# Tuning an antibody against an acyl carrier protein

The target was an acyl carrier protein from Myxococcia, one of a family that shuttles growing fatty acid chains between enzymes.

Target sequence: MSRAEILGRIQLMMKELFELDSVRVQPDARLVEDLELDSLDAIDLAVKVEETTGLAFDEARIRELRTVDDVIVAIEGIVSAQGLPALRSLAPAQTDR

Its site spanned helices and loops, mixing acidic side chains with hydrophobic ones. The binder was an antibody Fv that approached through heavy CDR-H3, light CDR-L1 and light CDR-L2.

Starting design: VH: QVQLVQSGAEVKKPGSSVKVSCKASGGSIRNLVISWVRQAPGQGLEWMGWIIPIAGKTNYAQKFQGRVIITADESSNTAYMELNSLKSEDTAVYYCAKIPTNAAYVIYWPIVQLLDIWGQGTMVTVSS VL: DIVLTQTPLSLPVSLGDQASISCRSSQSLVNSRGKIYLHWYLQKPGQSPKLLIYKVSNRASGVPDRFSGSGSGTDFTLKISRVEAEDLGVYFCSQDSRDTPLTFGAGTKLELK

Folding the sequences together gives this model.
Amino acid sequence: MSRAEILGRIQLMMKELFELDSVRVQPDARLVEDLELDSLDAIDLAVKVEETTGLAFDEARIRELRTVDDVIVAIEGIVSAQGLPALRSLAPAQTDR
Amino acid sequence: QVQLVQSGAEVKKPGSSVKVSCKASGGSIRNLVISWVRQAPGQGLEWMGWIIPIAGKTNYAQKFQGRVIITADESSNTAYMELNSLKSEDTAVYYCAKIPTNAAYVIYWPIVQLLDIWGQGTMVTVSS
Amino acid sequence: DIVLTQTPLSLPVSLGDQASISCRSSQSLVNSRGKIYLHWYLQKPGQSPKLLIYKVSNRASGVPDRFSGSGSGTDFTLKISRVEAEDLGVYFCSQDSRDTPLTFGAGTKLELK
């Protein structure tokens, strides 16, 4: 699974959850300083990732999230542990939104 | 599901200290943000501070800075709030509560205090 | 600090009445993303507070749909369409949506006439 494919899925999640334009959601974007996310937004993001991958985050391997790249790395770890089919279960946005 | 159970009621003299415990079950205290809020009899709610145990980070309300110490012990899965130099106006029910976020993701994020799970409260009475 | 002013402080009702509780903030609670972190809690007699409404209008899990929240800027309202006995207690609003400490309103006691 390529990082570009994972980024595209994150951009969709961020648009759906936070109304963030994909041009703002780039690997070097800082989640707090650039995207203005807070601890409540982290809940929404974690739930969405779990819904789309079917995987709960491992408490023992939790890492702080600072940039969009950190989210990419976190998802790469999930995909590697379960193999490629986990990302193929990500539904595209169901909507014309 | 996380639950928070607090220590029992205490009666203290002015000038002494109290240390209230807040034991978590159903999850590790390390991954919580624990906030402390008090309520004087017949009064509203007053935030005292929070701790992020995974980061060893605390934030105290200005009113309590220098008098409150919030700690956590991961081995006992328990958070503590210690209030020093007690006065009669410190008579209150003290609550611990958590936010719904896993703290490890948000160590450096702004913490928005939505308190979804509360302990049962600990009455602390300060009288001579 | 942001002051939250609740009115009324006491709201006598009969069961089945509509009830409306106001919370006004000393400054706008709208953040740079247009979000408002104003929440409502219910404290029943002898109990700890329980989350009722978060982010102005979202009901917490298990909260009946007779509860609704609304507002923006500095003025916020909690409404109960038909008061039931289990709704009696003290309602608090809270905010944590700026670079200021968490603060609560003084509370509105919903009680039987």
């Amino acid at each position: 699974m390529s990082r570009a494919e994972i980024l595209g899925r994150i951009q969709l999640m961020m648009k759906e959850l936070f109304e963030l334009d994909s041009v703002r959601v780039q690997p070097d974007a800082r989640l707090v300083e650039d995207l203005e996310l807070d601890s409540l937004d982290a809940i929404d993001l974690a739930v969405k990732v779990e819904e789309t991958t079917g995987l709960a985050f491992d408490e023992a391997r939790i890492r702080e999230l600072r940039t969009v790249d950190d989210v990419i790395v976190a998802i790469e770890g999930i995909v590697s542990a379960q193999g490629l089919p986990a990302l193929r279960s990500l539904a595209p946005a169901q909507t014309d939104r | 599901q996380v639950q928070l159970v607090q220590s029992g009621a205490e009666v203290k003299k002015p000038g002494s200290s109290v240390k209230v415990s807040c034991k978590a079950s159903g999850g590790s205290i390390r991954n919580l943000v624990i906030s402390w809020v008090r309520q004087a009899p017949g009064q509203g709610l007053e935030w005292m501070g929070w701790i992020i145990p995974i980061a060893g980070k605390t934030n105290y309300a200005q009113k309590f800075q220098g008098r409150v110490i919030i700690t956590a012990d991961e081995s006992s899965n328990t958070a503590y709030m210690e209030l020093n130099s007690l006065k009669s106006e410190d008579t209150a029910v003290y609550y611990c509560a958590k936010i719904p976020t896993n703290a490890a993701y948000v160590i450096y994020w702004p913490i928005v205090q939505l308190l979804d799970i509360w302990g049962q409260g600990t009455m602390v009475t300060v009288s001579s | 600090d942001i002051v939250l002013t609740q009115t009324p402080l006491s709201l006598p009702v009969s069961l089945g009445d509509q009830a409306s509780i106001s919370c006004r903030s000393s400054q706008s609670l709208v953040n740079s993303r247009g979000k408002i972190y104003l929440h409502w809690y219910l404290q029943k007699p002898g109990q700890s507070p329980k989350l009722l409404i978060y982010k102005v209008s979202n009901r917490a899990s298990g909260v009946p749909d007779r509860f609704s929240g609304s507002g923006s800027g500095t003025d916020f309202t909690l409404k109960i369409s038909r008061v039931e006995a289990e709704d009696l207690g003290v309602y608090f609003c809270s905010q944590d949506s700026r670079d200021t400490p968490l603060t609560f309103g003084a509370g509105t006691k919903l009680e039987l006439k």

Numbering runs sequentially along each chain. Antibody residues are labelled heavy or light; all others are the target's. Each candidate was built on the baseline, the best design so far. Every structure and effect on binding here was computed, not measured.

## Candidate 1: heavy Ala104 to Ser, light Asn31 to Ser

Heavy Ala104 rested against target Ile62, while light Asn31 had no steady contact. The variant was a predicted draw: no gain, no loss. Heavy Ser104 leaned on Arg63 instead, and light Ser31 stayed clear. Both swaps were probably too mild to matter.

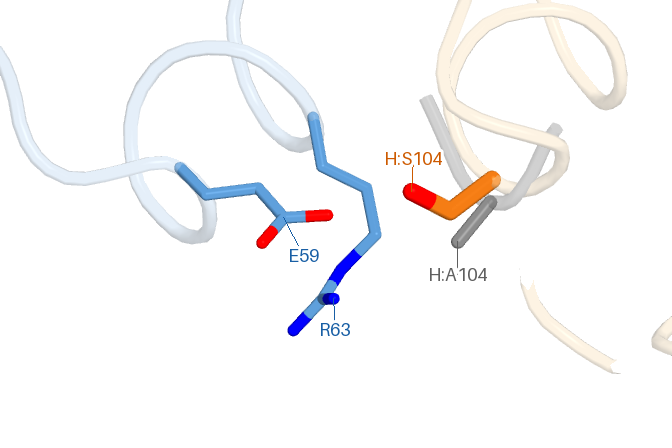
Heavy Ala104 to Ser near target Glu59 and Arg63, with the old side chain gray, the new one orange and the target blue. Here and below, any dashes link polar atoms that lie close in one sampled model; the text goes by what most predictions agree on, which may be fewer bonds.

## Candidate 2: heavy Trp109 to Met, heavy Ile111 to Pro

Heavy Trp109 nestled among target Leu31, Val32, Leu37, Asp38 and Ala42, and hydrogen-bonded to the Leu65 backbone. Heavy Ile111 grazed Ser39. The thing to know is that this pair greatly weakened the predicted interaction. No reliable pose emerged. Methionine may have filled the pocket poorly, or proline may have bent the loop.

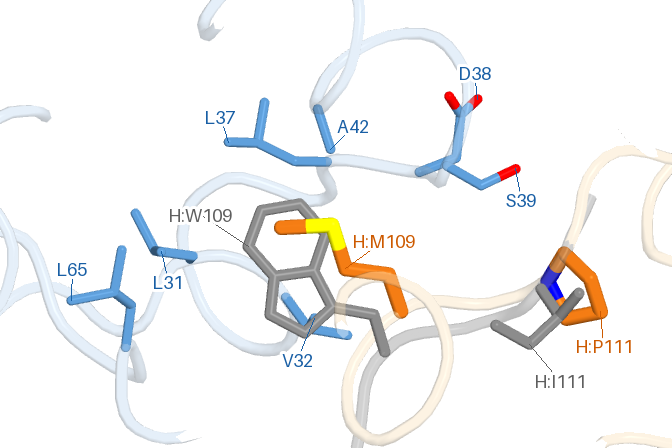
Heavy Trp109 to Met and Ile111 to Pro, by target Leu31, Leu37 and Ser39.

## Candidate 3: heavy Trp109 to Pro, heavy Pro110 to Lys

Beside heavy Trp109 in its pocket, heavy Pro110 lay against target Val32 and Asp38 and made a backbone hydrogen bond with Ser39. In this binder, the mutations sharply reduced predicted binding. The complex could not be placed with confidence, plausibly because both the aromatic anchor and the loop's shape had changed.

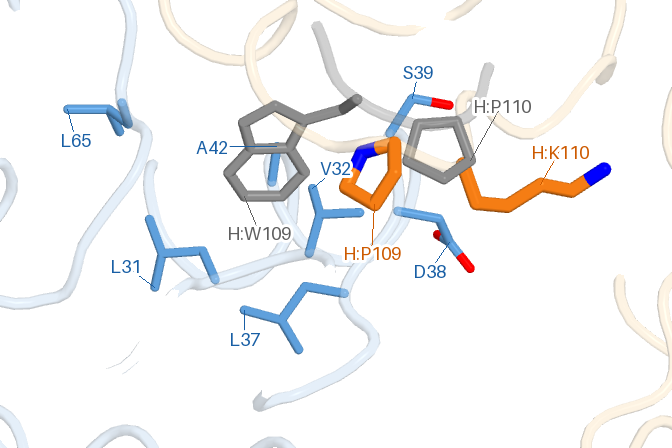
Heavy Trp109 to Pro and Pro110 to Lys, by target Val32, Asp38 and Ser39.

## Candidate 4: heavy Thr101 to Asn, heavy Ala104 to Ile

Heavy Thr101 touched target Ile43 and hydrogen-bonded to the Ser39 backbone; heavy Ala104 touched Ile62. The predicted call: reduced binding. Heavy Asn101 only brushed Glu59, while heavy Ile104 spread across Glu59, Ile62 and Arg63. Either the lost hydrogen bond or the added bulk could have been responsible.

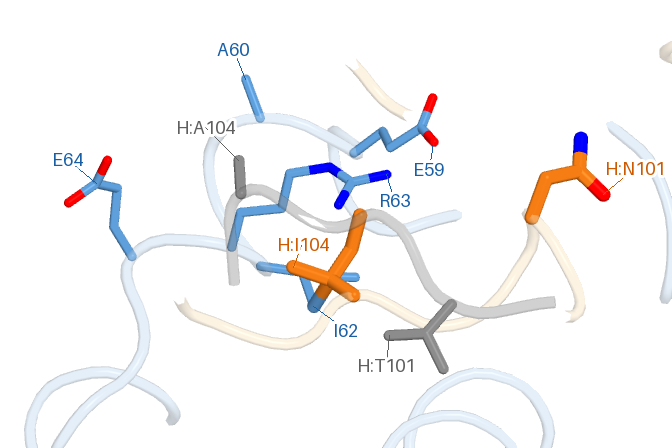
Heavy Thr101 to Asn and Ala104 to Ile, near target Glu59, Ile62 and Arg63.

## Candidate 5: heavy Tyr105 to Phe, heavy Leu114 to Val

Heavy Tyr105 met target Phe57 and Ile62 and shared a backbone hydrogen bond with Leu65. Heavy Leu114 touched Leu40. This variant came out level in predicted binding. Heavy Phe105 settled against Ala42, Ile43 and Ile62, and heavy Val114 lost contact. New packing may have offset the losses.

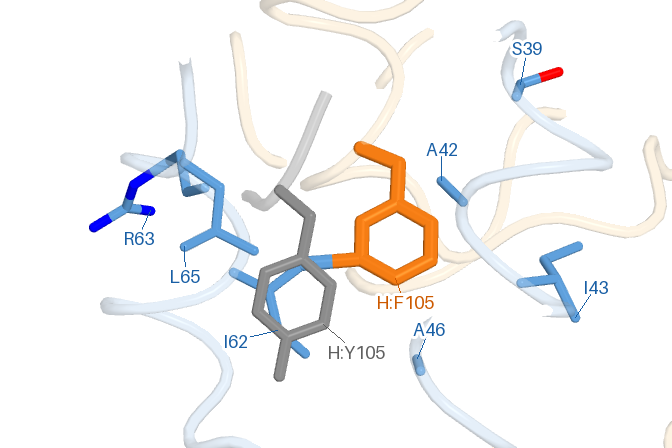
Heavy Tyr105 to Phe among target Ala42, Ile43 and Ile62.

## Candidate 6: heavy Val112 to Leu, light Ser32 to Gly

Heavy Val112 sat against target Asp38 and Leu40, its backbone bonded to Ser39. Light Ser32 hydrogen-bonded to Glu36. Together, the mutations severely weakened the modelled interaction. The pose became uncertain. Leucine may have crowded a snug spot, and glycine had no hydroxyl to offer Glu36.

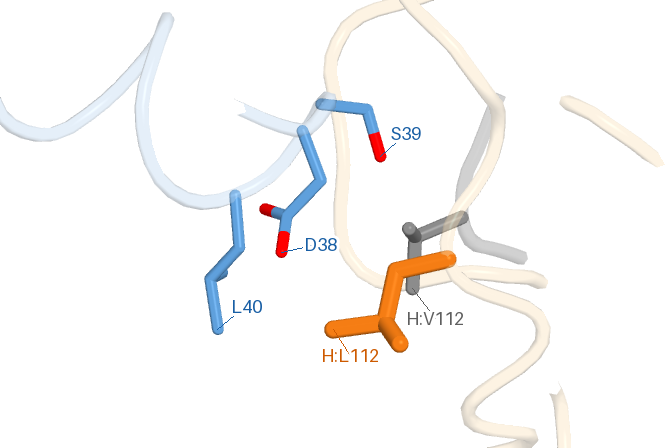
Heavy Val112 to Leu by target Asp38, Ser39 and Leu40.

## Candidate 7: heavy Val112 to Thr

This time heavy Val112, still against target Asp38 and Leu40, changed alone. In this binder, threonine reduced predicted binding. Again no dependable pose appeared. Threonine nearly matches valine in shape, so the position probably needed a nonpolar surface beside Leu40.

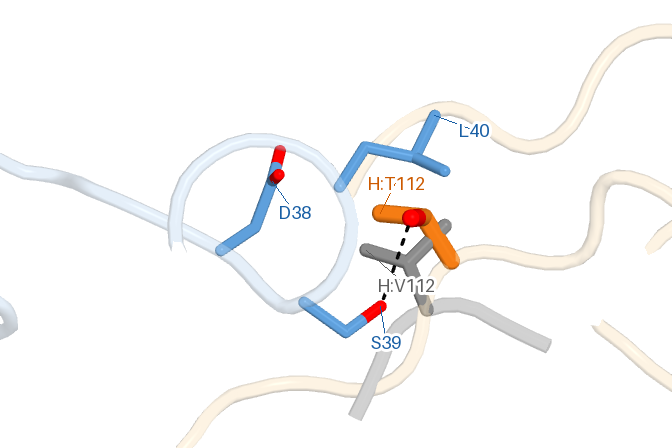
Heavy Val112 to Thr by target Asp38, Ser39 and Leu40.

## Candidate 8: heavy Tyr108 to Asn

Heavy Tyr108 lay against target Glu64 and Arg66. The predicted call: enhanced binding, making this the new baseline. Heavy Asn108 hydrogen-bonded to Glu64 through both side chain and backbone. A compact amide apparently suited this charged edge better than a large ring.

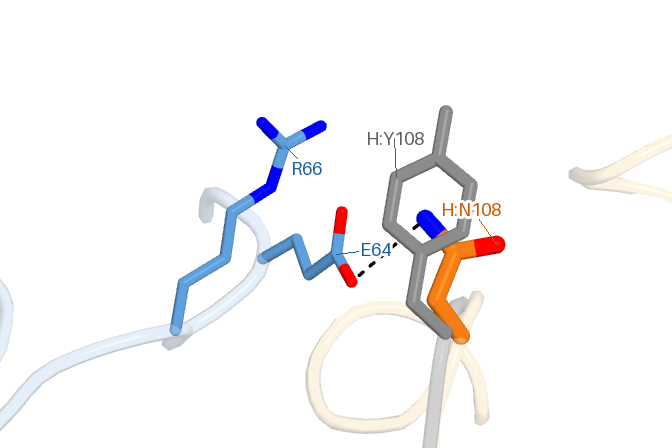
Heavy Tyr108 to Asn near target Glu64 and Arg66.

## Candidate 9: heavy Tyr105 to Phe, heavy Ile111 to Arg

Heavy Tyr105 contacted target Phe57, Ile62 and Leu65, and heavy Ile111 skimmed Ser39. This variant was one to drop, predicted to bind far worse. The pose shifted, heavy Phe105 lay on Ile43 and Ile62, and heavy Asn108 lost its bonds to Glu64. Phenylalanine had been tolerated in candidate 5, which cast suspicion on heavy Arg111, though it too only skimmed Ser39.

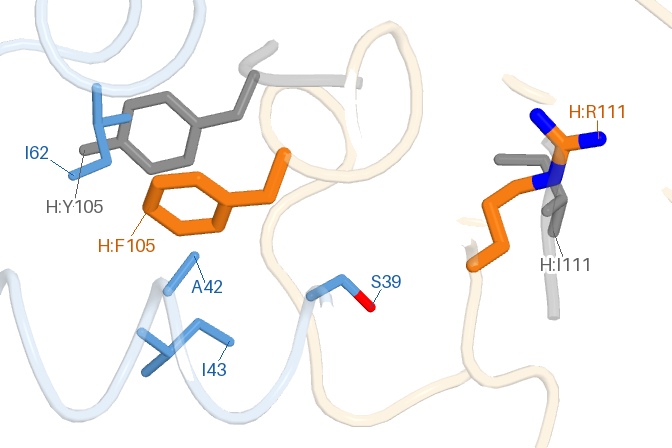
Heavy Tyr105 to Phe and Ile111 to Arg, near target Ser39, Ile43 and Ile62.

## Candidate 10: heavy Ala104 to Gly, light Arg33 to His

Heavy Ala104 touched target Ile62; light Arg33 leaned on Glu36 and formed a salt bridge with Asp41. The pair left the predicted interaction about where it was. In a shifted pose, heavy Gly104 bonded through its backbone to Arg63, and light His33 hydrogen-bonded to Glu36. These bonds perhaps compensated for the missing salt bridge.

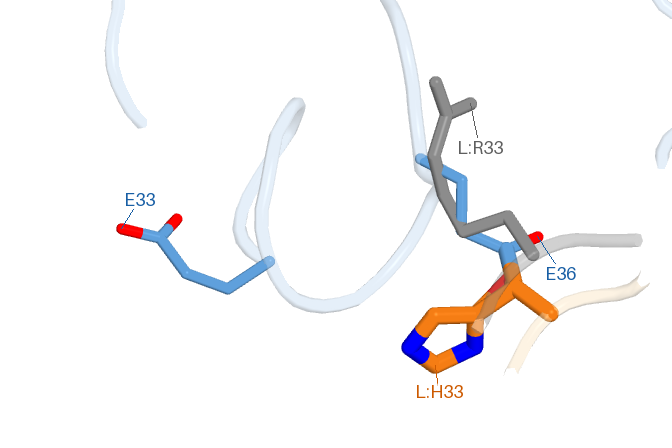
Light Arg33 to His near target Glu33 and Glu36.

## Candidate 11: heavy Ile111 to Val, light Arg33 to Tyr

Heavy Ile111 hardly reached target Ser39, while light Arg33 engaged Glu36 and Asp41. In this binder, the mutations cut predicted binding steeply. No convincing pose remained. A bulky neutral ring may have fitted the acidic patch badly, but every candidate that altered heavy Ile111 had also fared poorly.

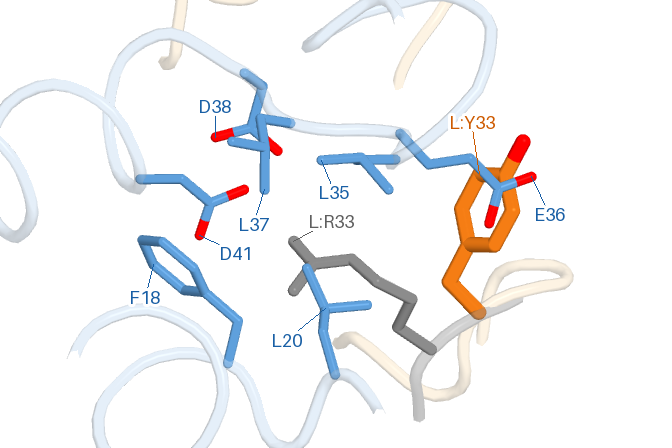
Light Arg33 to Tyr by target Glu36, Asp38 and Asp41.

## Candidate 12: heavy Ala104 to Arg

Heavy Ala104 still rested on target Ile62. The computed call: reduced binding. Heavy Arg104 lay against Glu59 without forming a salt bridge, and heavy Asn108 lost its backbone bond to Glu64. With serine and glycine tolerated and the isoleucine candidate worse, this position seemed to prefer small residues.

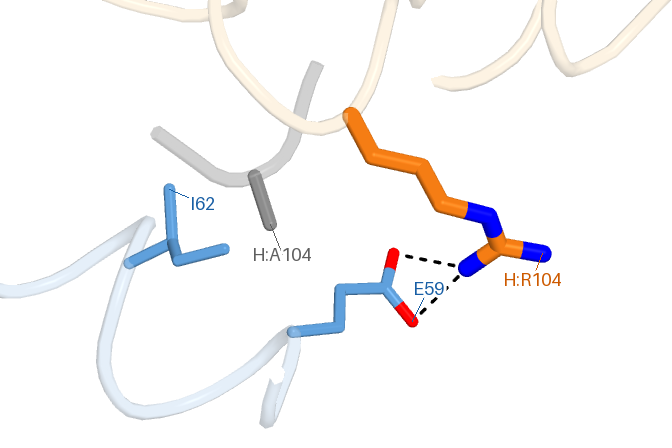
Heavy Ala104 to Arg near target Glu59 and Ile62.

## Candidate 13: heavy Pro100 to Leu, heavy Trp109 to Phe

Heavy Pro100 touched target Ile43, and heavy Trp109 filled its pocket while bonding to the Leu65 backbone. This variant was a keeper, predicted to bind better, and became the baseline. Heavy Phe109 gave up Leu65 but kept the rest of the pocket, and heavy Leu100 grazed Leu40 and Ile43. Heavy Ile107 and Asn108 gained contacts with Arg63. The loop may have seated better, though neither mutation was tested alone.

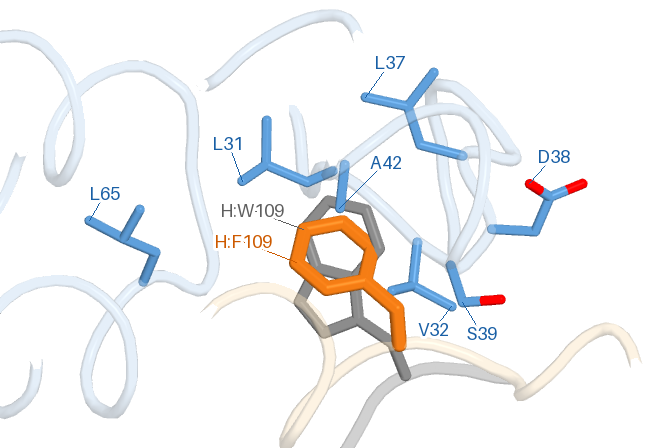
Heavy Trp109 to Phe among target Leu31, Val32, Leu37 and Ala42.

## Candidate 14: heavy Leu114 to Asp, light Tyr37 to Phe

Heavy Leu114 now only brushed target Leu40, and light Tyr37 hydrogen-bonded to Asp38. The thing to know is that the pair greatly weakened the predicted interaction. Light Phe37 still touched Asp38 but could not bond to it, and heavy Asp114 brought negative charge beside Leu40 on an already acidic surface. Either could explain the drop.

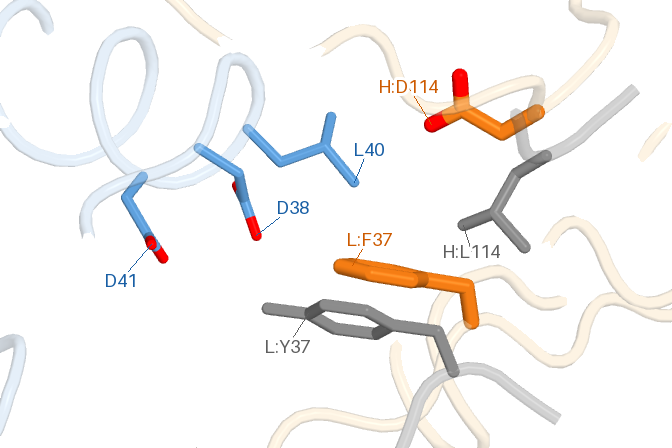
Light Tyr37 to Phe and heavy Leu114 to Asp, by target Asp38, Leu40 and Asp41.

## Candidate 15: heavy Asn102 to Ser, light Arg33 to Lys

Heavy Asn102 grazed target Ile43; light Arg33 touched Glu36 and paired with Asp41. In this binder, the mutations boosted predicted binding, and both joined the baseline. Light Lys33 formed salt bridges with Asp38 and Asp41 and bonded to the Glu36 backbone, while heavy Ser102 just reached Glu59. Lysine's fit among the acids was a plausible cause, although it was not isolated.

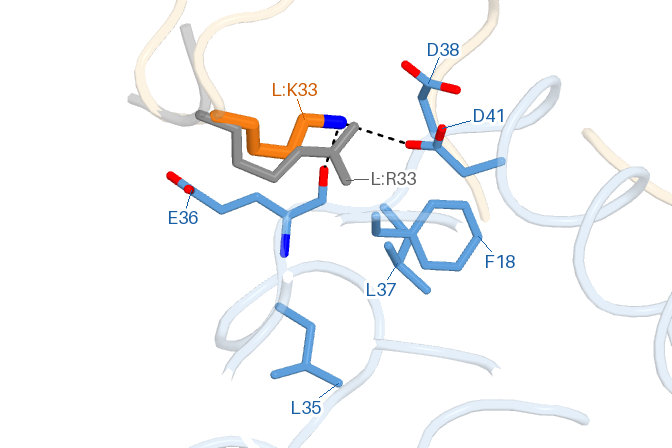
Light Arg33 to Lys among target Glu36, Asp38 and Asp41.

## Candidate 16: heavy Tyr105 to Thr, heavy Ile107 to Asp

Heavy Tyr105 covered target Ala42, Ile43, Ala46 and Ile62, and heavy Ile107 leaned on Arg63. The predicted call: much reduced binding. Heavy Asp107 gained a salt bridge with Arg63, but heavy Thr105 reached only Ser39 and Ile43. An exposed charge pair probably could not replace the ring's hydrophobic packing.

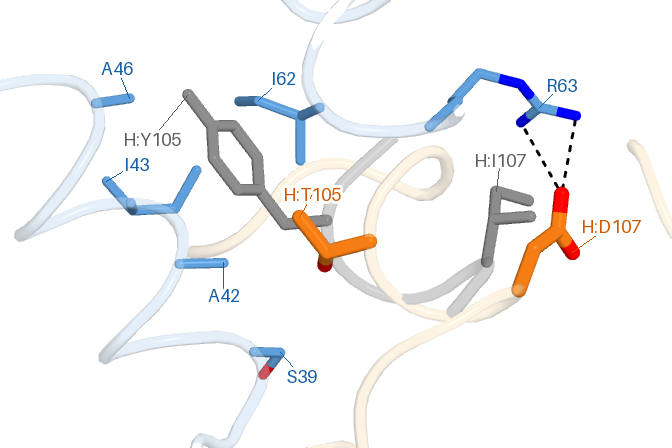
Heavy Tyr105 to Thr and Ile107 to Asp, near target Ile43, Ile62 and Arg63.

## Candidate 17: heavy Asn31 to Gly, light Arg98 to Ser

Heavy Asn31, in CDR-H1, skimmed target Glu59; light Arg98, in CDR-L3, skimmed Val32 and Glu36. The variant was one to drop, predicted to bind worse. Neither replacement held a steady contact. Such faint contacts hardly explained the result, though losing positive charge near an acidic target may have contributed.

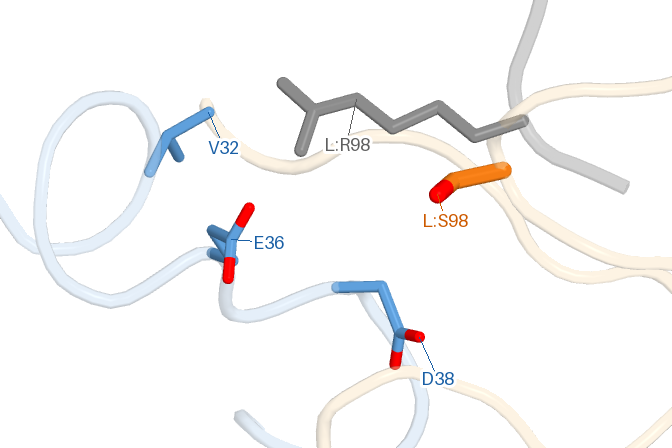
Light Arg98 to Ser near target Val32, Glu36 and Asp38.

## What this target wants

Candidate 15 was the best design, with a confidently modelled interface and far better predicted binding than the start. It carried heavy Pro100 to Leu, Asn102 to Ser, Tyr108 to Asn and Trp109 to Phe, plus light Arg33 to Lys.

Final design: VH: QVQLVQSGAEVKKPGSSVKVSCKASGGSIRNLVISWVRQAPGQGLEWMGWIIPIAGKTNYAQKFQGRVIITADESSNTAYMELNSLKSEDTAVYYCAKILTSAAYVINFPIVQLLDIWGQGTMVTVSS VL: DIVLTQTPLSLPVSLGDQASISCRSSQSLVNSKGKIYLHWYLQKPGQSPKLLIYKVSNRASGVPDRFSGSGSGTDFTLKISRVEAEDLGVYFCSQDSRDTPLTFGAGTKLELK

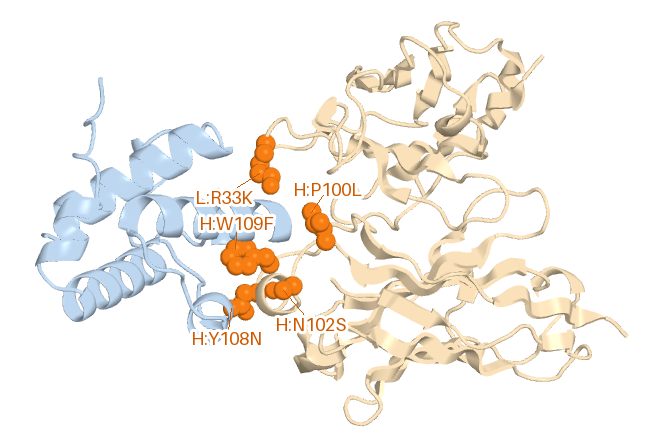
The final complex, with the target pale blue, the binder pale orange and the mutated side chains as orange spheres.

The predictions favored aromatic rings at heavy 109, in the target pocket lined by Leu31, Val32 and Leu37, and at heavy 105, over Ile43 and Ile62. Heavy Pro110 and Val112 held target Ser39 through their backbones, with valine's nonpolar side chain beside Leu40. Heavy 104 did best small, and heavy 108 as a compact hydrogen-bonding residue. Against target Glu36, Asp38 and Asp41, the favored partners were lysine at light 33 and the hydroxyls of light Ser32 and Tyr37.

The clearest things to avoid were arginine at heavy 104 and threonine at heavy 112. Evidence from paired mutations also argued against removing either aromatic ring, disturbing heavy Ile111, stripping those light-chain hydroxyls or adding negative charge beside target Leu40.